# Refining a minibinder against 8-oxo-dGTP diphosphatase

The starting design is a 65-residue minibinder with three helices. Its target is an 8-oxo-dGTP diphosphatase from Alphaproteobacteria, and at the outset the binder has no reliably predicted way of sitting on it.

Target sequence: MDLRFDPRLYQYQRGLPELTGPAEGCWQLPVQEAAKPILLVTAVALVDTDGRVLIAKRPDGKRMAGLWEFPGGKVKDGETPETALVRELQEELGIDTKTSCLAPFTFASHAYEDFHLLMPLYLCRVWQGIPQALEGQTLKWVRPARLGDYPMPPADVPLVAMLRDFL

Starting binder sequence: GLTLEQKEALARASAEAKDYKTLRRNFNSFKRLRNRMIKKGLLTGEEIVKHDKALIYFFMILMAQ

Computed backbone of the complex, before any changes:
């Protein structure tokens, strides 16, 4: 059976309220944005055998200091988001994994003042080593139901709801 | 990627589901089974990744509701 063609995907809106006016429709809302560079940042939810997720708090003195985030970093020229994650996990946490151990889960797309963030989020349950805070961050293993207790950048907040529901 | 058997199982579950409540119940059942198998040590790391990829696909169908 071909899962890519499922007619019910076109009818998933049957239980949704009908849009009846311009203020309710995305089409009618004016958007005036200057062109911004896209920043591609890759991120991962590391899930341990007890089902907890690793989050990291940014050190003081940086943009969004004191906020918690998923491990990851910018994707460099010549990298895929997956190879960038393998590199970043080694650099930030001292753990080794493989791109085949990364499951693409979702992404954040969020407009900040100076750039537009595009951030794929992966799940990873398989790695070698014990995560260590090699870049001055604070690490914490958190149950998915408790992730909402930790302040995160605006782009990351919707991802928490998806992780809570999936894990 | 998903195996052919996994794709066929997901297609059958999706085709048999007629509303959101049924899709949510089926998803929750698969999630609980995966979590129990992990807790009991019944899955290798590679098997866990395959199950996650299949379950993520099901989750995307559910979210399209």

All structures and binding effects here are computed by a model, with nothing measured. Each round makes one or more replacements in the current lead, the best design up to that point. Target residues are always identified as such, and all others belong to the binder.

## Round 1: M63->R

With M63->R in the third helix, computed binding stays about the same. A flexible nonpolar side chain gives way to a longer, positively charged one, but neither design can be placed on the target with confidence, so there are no contacts to compare. The starting design remains the current lead.

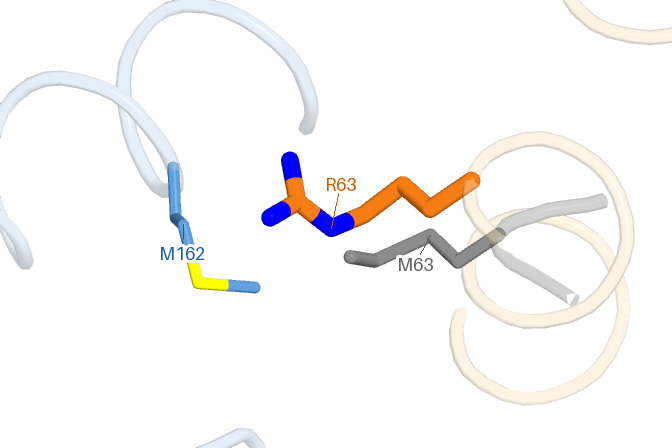
M63->R near target M162, with the old side chain in gray, the new one in orange and the target residue in blue. Each close-up shows one of several predicted models, with close polar atoms joined by dashes; the text follows the consensus of the predictions, so the two can differ.

## Round 2: R12->Y

The replacement R12->Y, in the first helix, sends computed binding up. The binder now takes a defined position on the target, yet Y12 makes no consistent contact there, so direct interactions do not explain the gain. Exchanging a positive charge for an aromatic ring may instead affect the binder's own structure. This variant becomes the current lead.

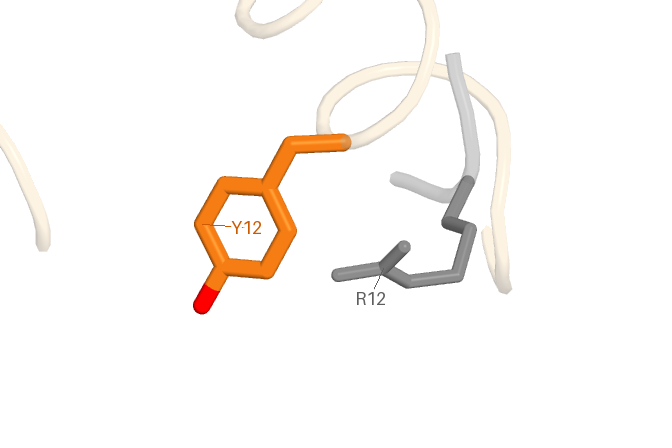
R12->Y, with the old binder overlaid on the new pose and no target residue near enough to draw.

## Round 3: I61->L

I61->L, in the third helix, brings computed binding down. I61 has no lasting contact with the target, but with leucine the binder's placement becomes uncertain. The two side chains have the same size and differ in branching, which suggests an indirect effect on how the helices pack. I61 stays.

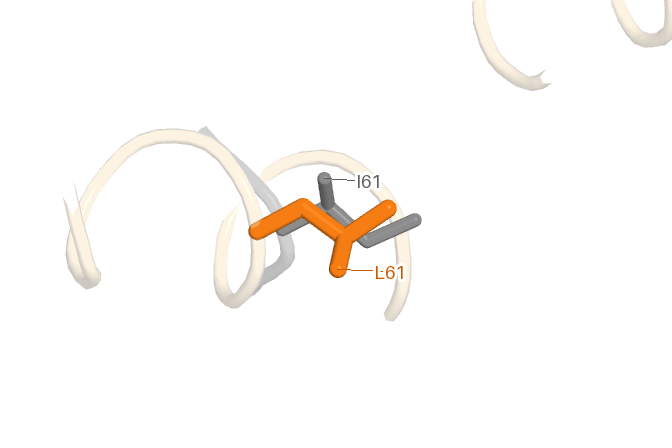
I61->L, overlaid on the earlier design's pose, with no target residue near enough to draw.

## Round 4: M60->L

Next door, M60->L also lowers computed binding. M60 only grazes target F105, and the leucine variant has no dependable pose. Methionine's long, unbranched chain may reach toward that aromatic ring in a way the shorter leucine cannot. The current lead keeps M60.

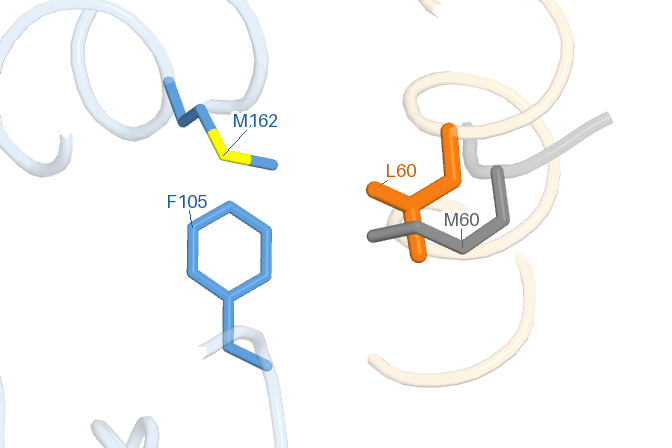
M60->L, overlaid on the earlier design's pose beside target F105 and M162.

## Round 5: F30->L/M37->K/M63->R

When F30->L/M37->K/M63->R are made together, computed binding goes up sharply. Positions 30 and 37, in the second helix, have no regular contact with the target before or after. At position 63, a methionine that brushes target D165 becomes an arginine resting against target M162.

Contacts also change elsewhere. K31 moves its hydrogen bond from the backbone of target D165 to that of target F166 and leaves target L167, while R24 loses its salt bridge to target D165. I48 now lies against target V126, and M60 against target M162.

The added nonpolar packing may account for the gain, but no single replacement can take the credit. M63->R made little difference alone in the starting design, so any benefit it brings may depend on the surrounding sequence. All three replacements join Y12 in the current lead.

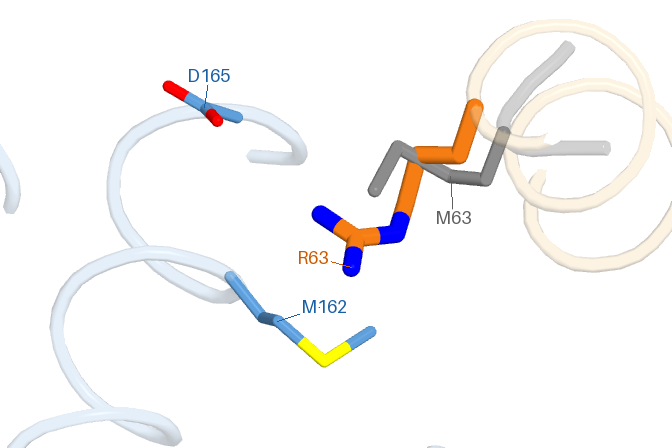
M63->R, one of the three replacements, with target M162 and D165.

## Round 6: D52->L

D52->L, in the third helix, drives computed binding far down. D52 lies against target R125 and forms a salt bridge with it, whereas the leucine variant cannot be placed reliably. Leucine is roughly similar in shape but has no charge to offer the arginine, so the lost pairing is the likely cause. D52 is retained.

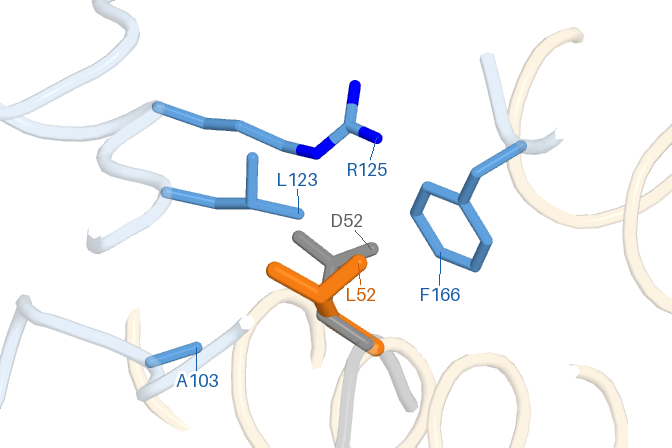
D52->L, overlaid on the earlier design's pose among target A103, L123, R125 and F166.

## Round 7: I38->Q

After I38->Q in the second helix, computed binding is essentially unchanged. Isoleucine sits against target T49, while the longer, polar glutamine leans on target R125. One contact seems to make up for the other, and the current lead keeps I38.

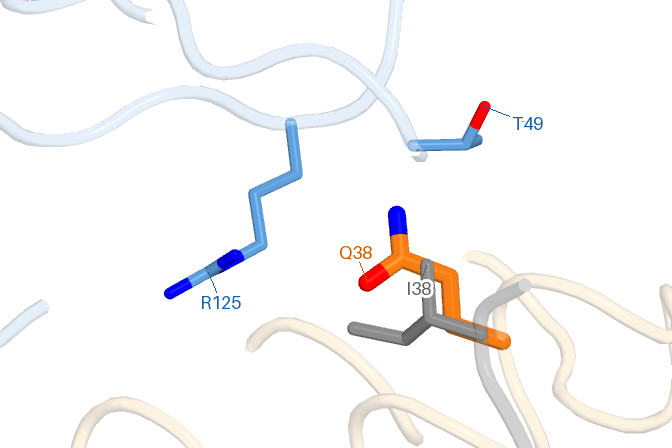
I38->Q with target T49 and R125.

## Round 8: R63->V

The replacement R63->V causes a large drop in computed binding. R63 rests on target M162, and with valine the binder no longer finds a trustworthy pose. Arginine has a long hydrocarbon stem that can pack against methionine. Valine may be too short to do so, and it is also less suited to a helix. R63 stays.

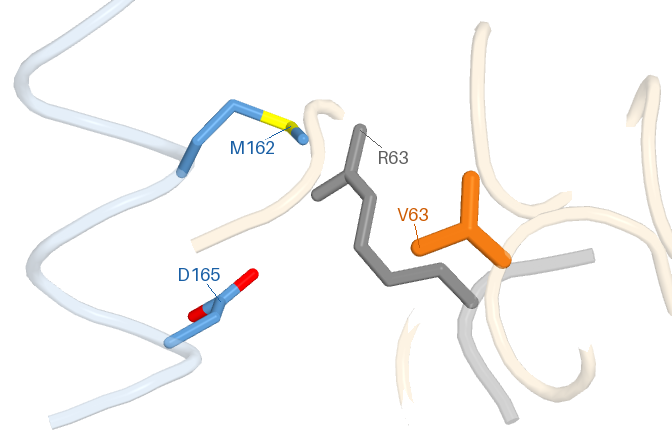
R63->V with target M162 and D165.

## Round 9: F59->L

With F59->L in the third helix, computed binding goes down. F59 contacts target F105, D165 and F166. Leucine keeps the last two but exchanges target F105 for target M162.

Elsewhere, F27 loses its contact with target F166, and K39 its salt bridge to target D50. R24 regains its salt bridge to target D165, and K31 returns its hydrogen bond to that residue's backbone while packing against target F166. These gains apparently fall short of replacing an aromatic ring that meets both target phenylalanines. F59 is kept.

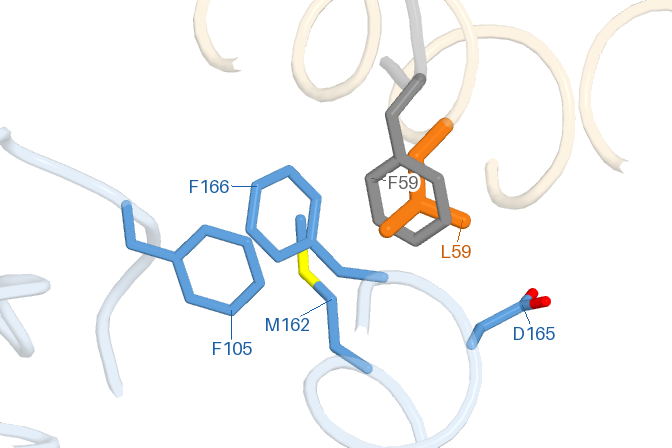
F59->L with target F105, M162, D165 and F166.

## Round 10: I56->W

One helical turn away, I56->W takes computed binding steeply down. I56 fits against a hydrophobic cluster of target F105, L123 and F166. Tryptophan still meets both phenylalanines and adds a hydrogen bond to the backbone of target F105, but it loses target L123 and the whole binder shifts.

F27 comes off target F166, and the salt bridge from K39 to target D50 breaks. K31 moves its hydrogen bond from the backbone of target F166 to that of target D165, R34 bonds to the vacated backbone, and F59 reaches target M162. The large ring probably overfills this spot, at a cost the new contacts cannot repay. I56 remains.

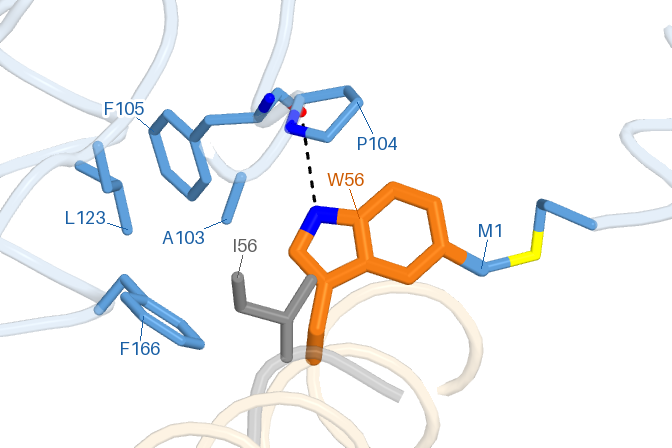
I56->W with nearby target residues, including F105, L123 and F166.

## Round 11: I56->S

Going smaller with I56->S also cuts computed binding heavily. Where isoleucine packs into the hydrophobic cluster, the polar serine only skims target P104, F105, L123 and F166. K39 loses target D50, I48 loses target V126, and M60 loses target F105. New packing appears between I38 and target R125, D52 and target L123, and F59 and target M162.

Taken with the tryptophan result, this suggests that position 56 needs a nonpolar side chain large enough to fill the space without crowding it. The current lead is unchanged.

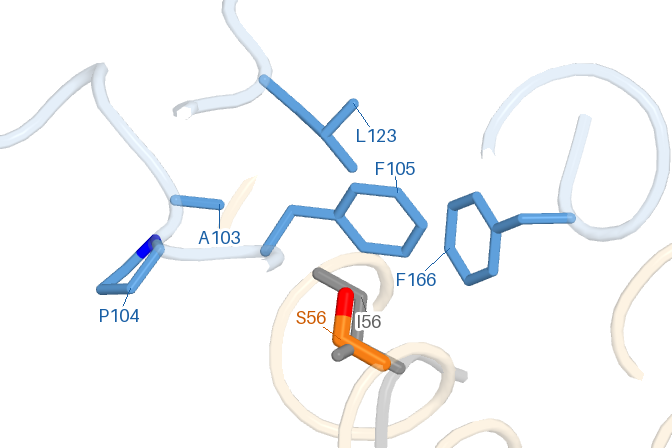
I56->S with target A103, P104, F105, L123 and F166.

## Round 12: R63->F

Under R63->F, computed binding falls a long way. Arginine's contact with target M162 disappears, and phenylalanine finds no stable partner on the target. Since both a small and a large nonpolar residue fare poorly here, arginine's reach, flexibility or charge probably matters more than hydrophobicity. R63 is again retained.

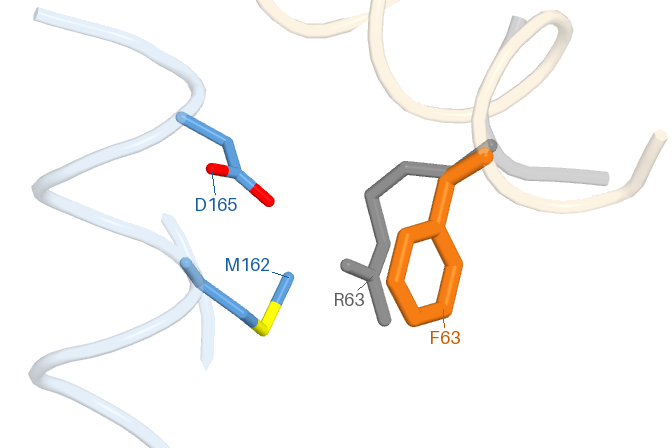
R63->F with target M162 and D165.

## Round 13: T44->S

T44->S leaves computed binding about where it is. The position lies in the loop between the second and third helices, and neither side chain keeps up a contact with the target. Serine preserves the hydroxyl and drops only a methyl group, which is consistent with so little effect. The replacement is not carried forward.

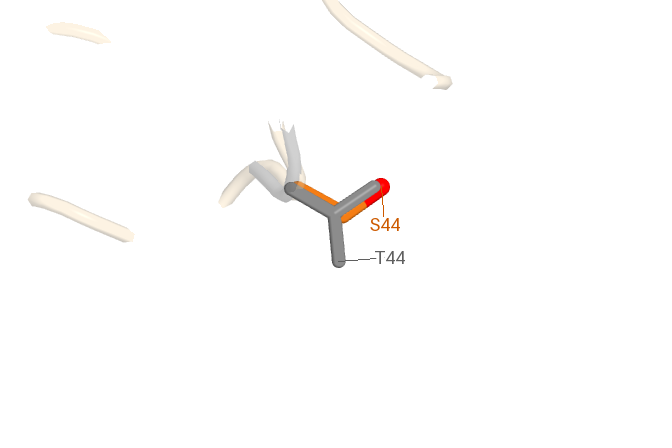
T44->S, with the old binder overlaid on the new pose and no target residue near enough to draw.

## Round 14: R34->H

With R34->H in the second helix, computed binding goes up. R34 holds its positive charge close to that of target R125. Histidine, shorter and mostly uncharged at neutral pH, touches that arginine only lightly, and I38 now packs against it. Relief of charge repulsion is a plausible reason for the gain, and H34 enters the current lead.

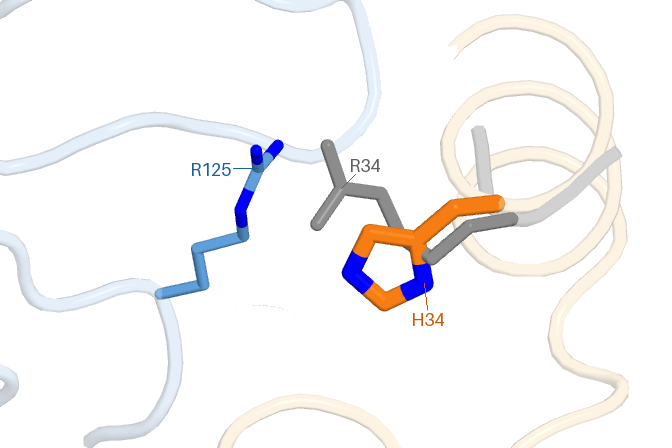
R34->H with target R125.

## Round 15: K53->W

The replacement K53->W, in the third helix, moves computed binding down. Lysine lies against target A103, while tryptophan settles on target P104 instead. This exchange alone does not explain the loss, though a slim, flexible chain may suit this stretch of target strand better than a rigid ring. K53 stays.

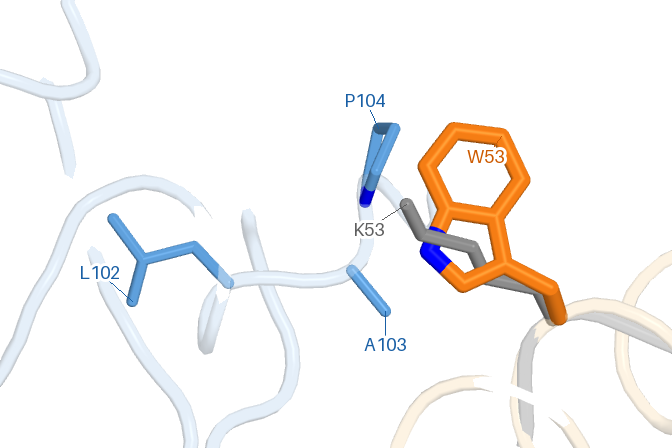
K53->W with target L102, A103 and P104.

## Round 16: D52->W

D52->W sends computed binding sharply down. The aspartate that pairs with target R125 is gone, and the binder's position becomes uncertain. Leucine and tryptophan differ greatly in size yet give the same result, which points to the missing negative charge as the shared cause. D52 is kept.

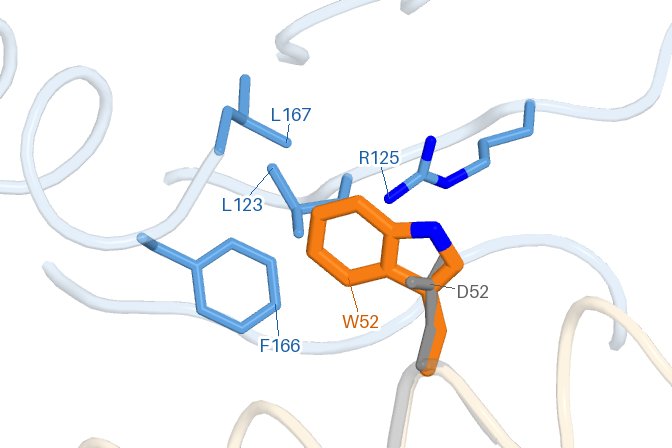
D52->W, overlaid on the earlier design's pose among target L123, R125, F166 and L167.

## The resulting design and what the target favors

The best design is the lead from round 14, carrying R12->Y/F30->L/R34->H/M37->K/M63->R. Its computed binding is far above that of the starting design, and its interface is predicted with confidence.

Final binder sequence: GLTLEQKEALAYASAEAKDYKTLRRNFNSLKRLHNRKIKKGLLTGEEIVKHDKALIYFFMILRAQ

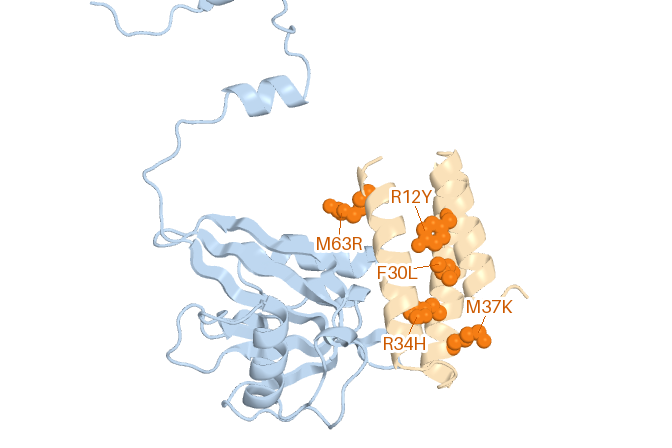
The whole final complex, with the target in pale blue, the binder in pale orange and the side chains that differ from the start as orange spheres.

The predictions favor a nonpolar binder face over target F105, L123, M162 and F166. At its center, position 56 does best with the medium-sized isoleucine, position 59 with an aromatic ring, and position 60 with a flexible methionine. F27 and L55 add packing against target F166, and the long arginine at position 63 reaches target M162.

Around target R125, the predictions favor a negative charge at position 52 and histidine over arginine at position 34. I38 and I48 also pack against this target arginine, although position 38 tolerates glutamine. The rest of the modelled interface includes K31 bonding to the backbone of target F166, K39 pairing with target D50, V49 against target C101, and K53 against target A103.

The changes to avoid, by these predictions, are nonpolar residues at 52 or 63, a much larger or a small polar residue at 56, a bulky ring at 53, and like charge beside target R125. Even mild-looking replacements deserve caution along the third helix, where leucine at 59, 60 or 61 lowers computed binding.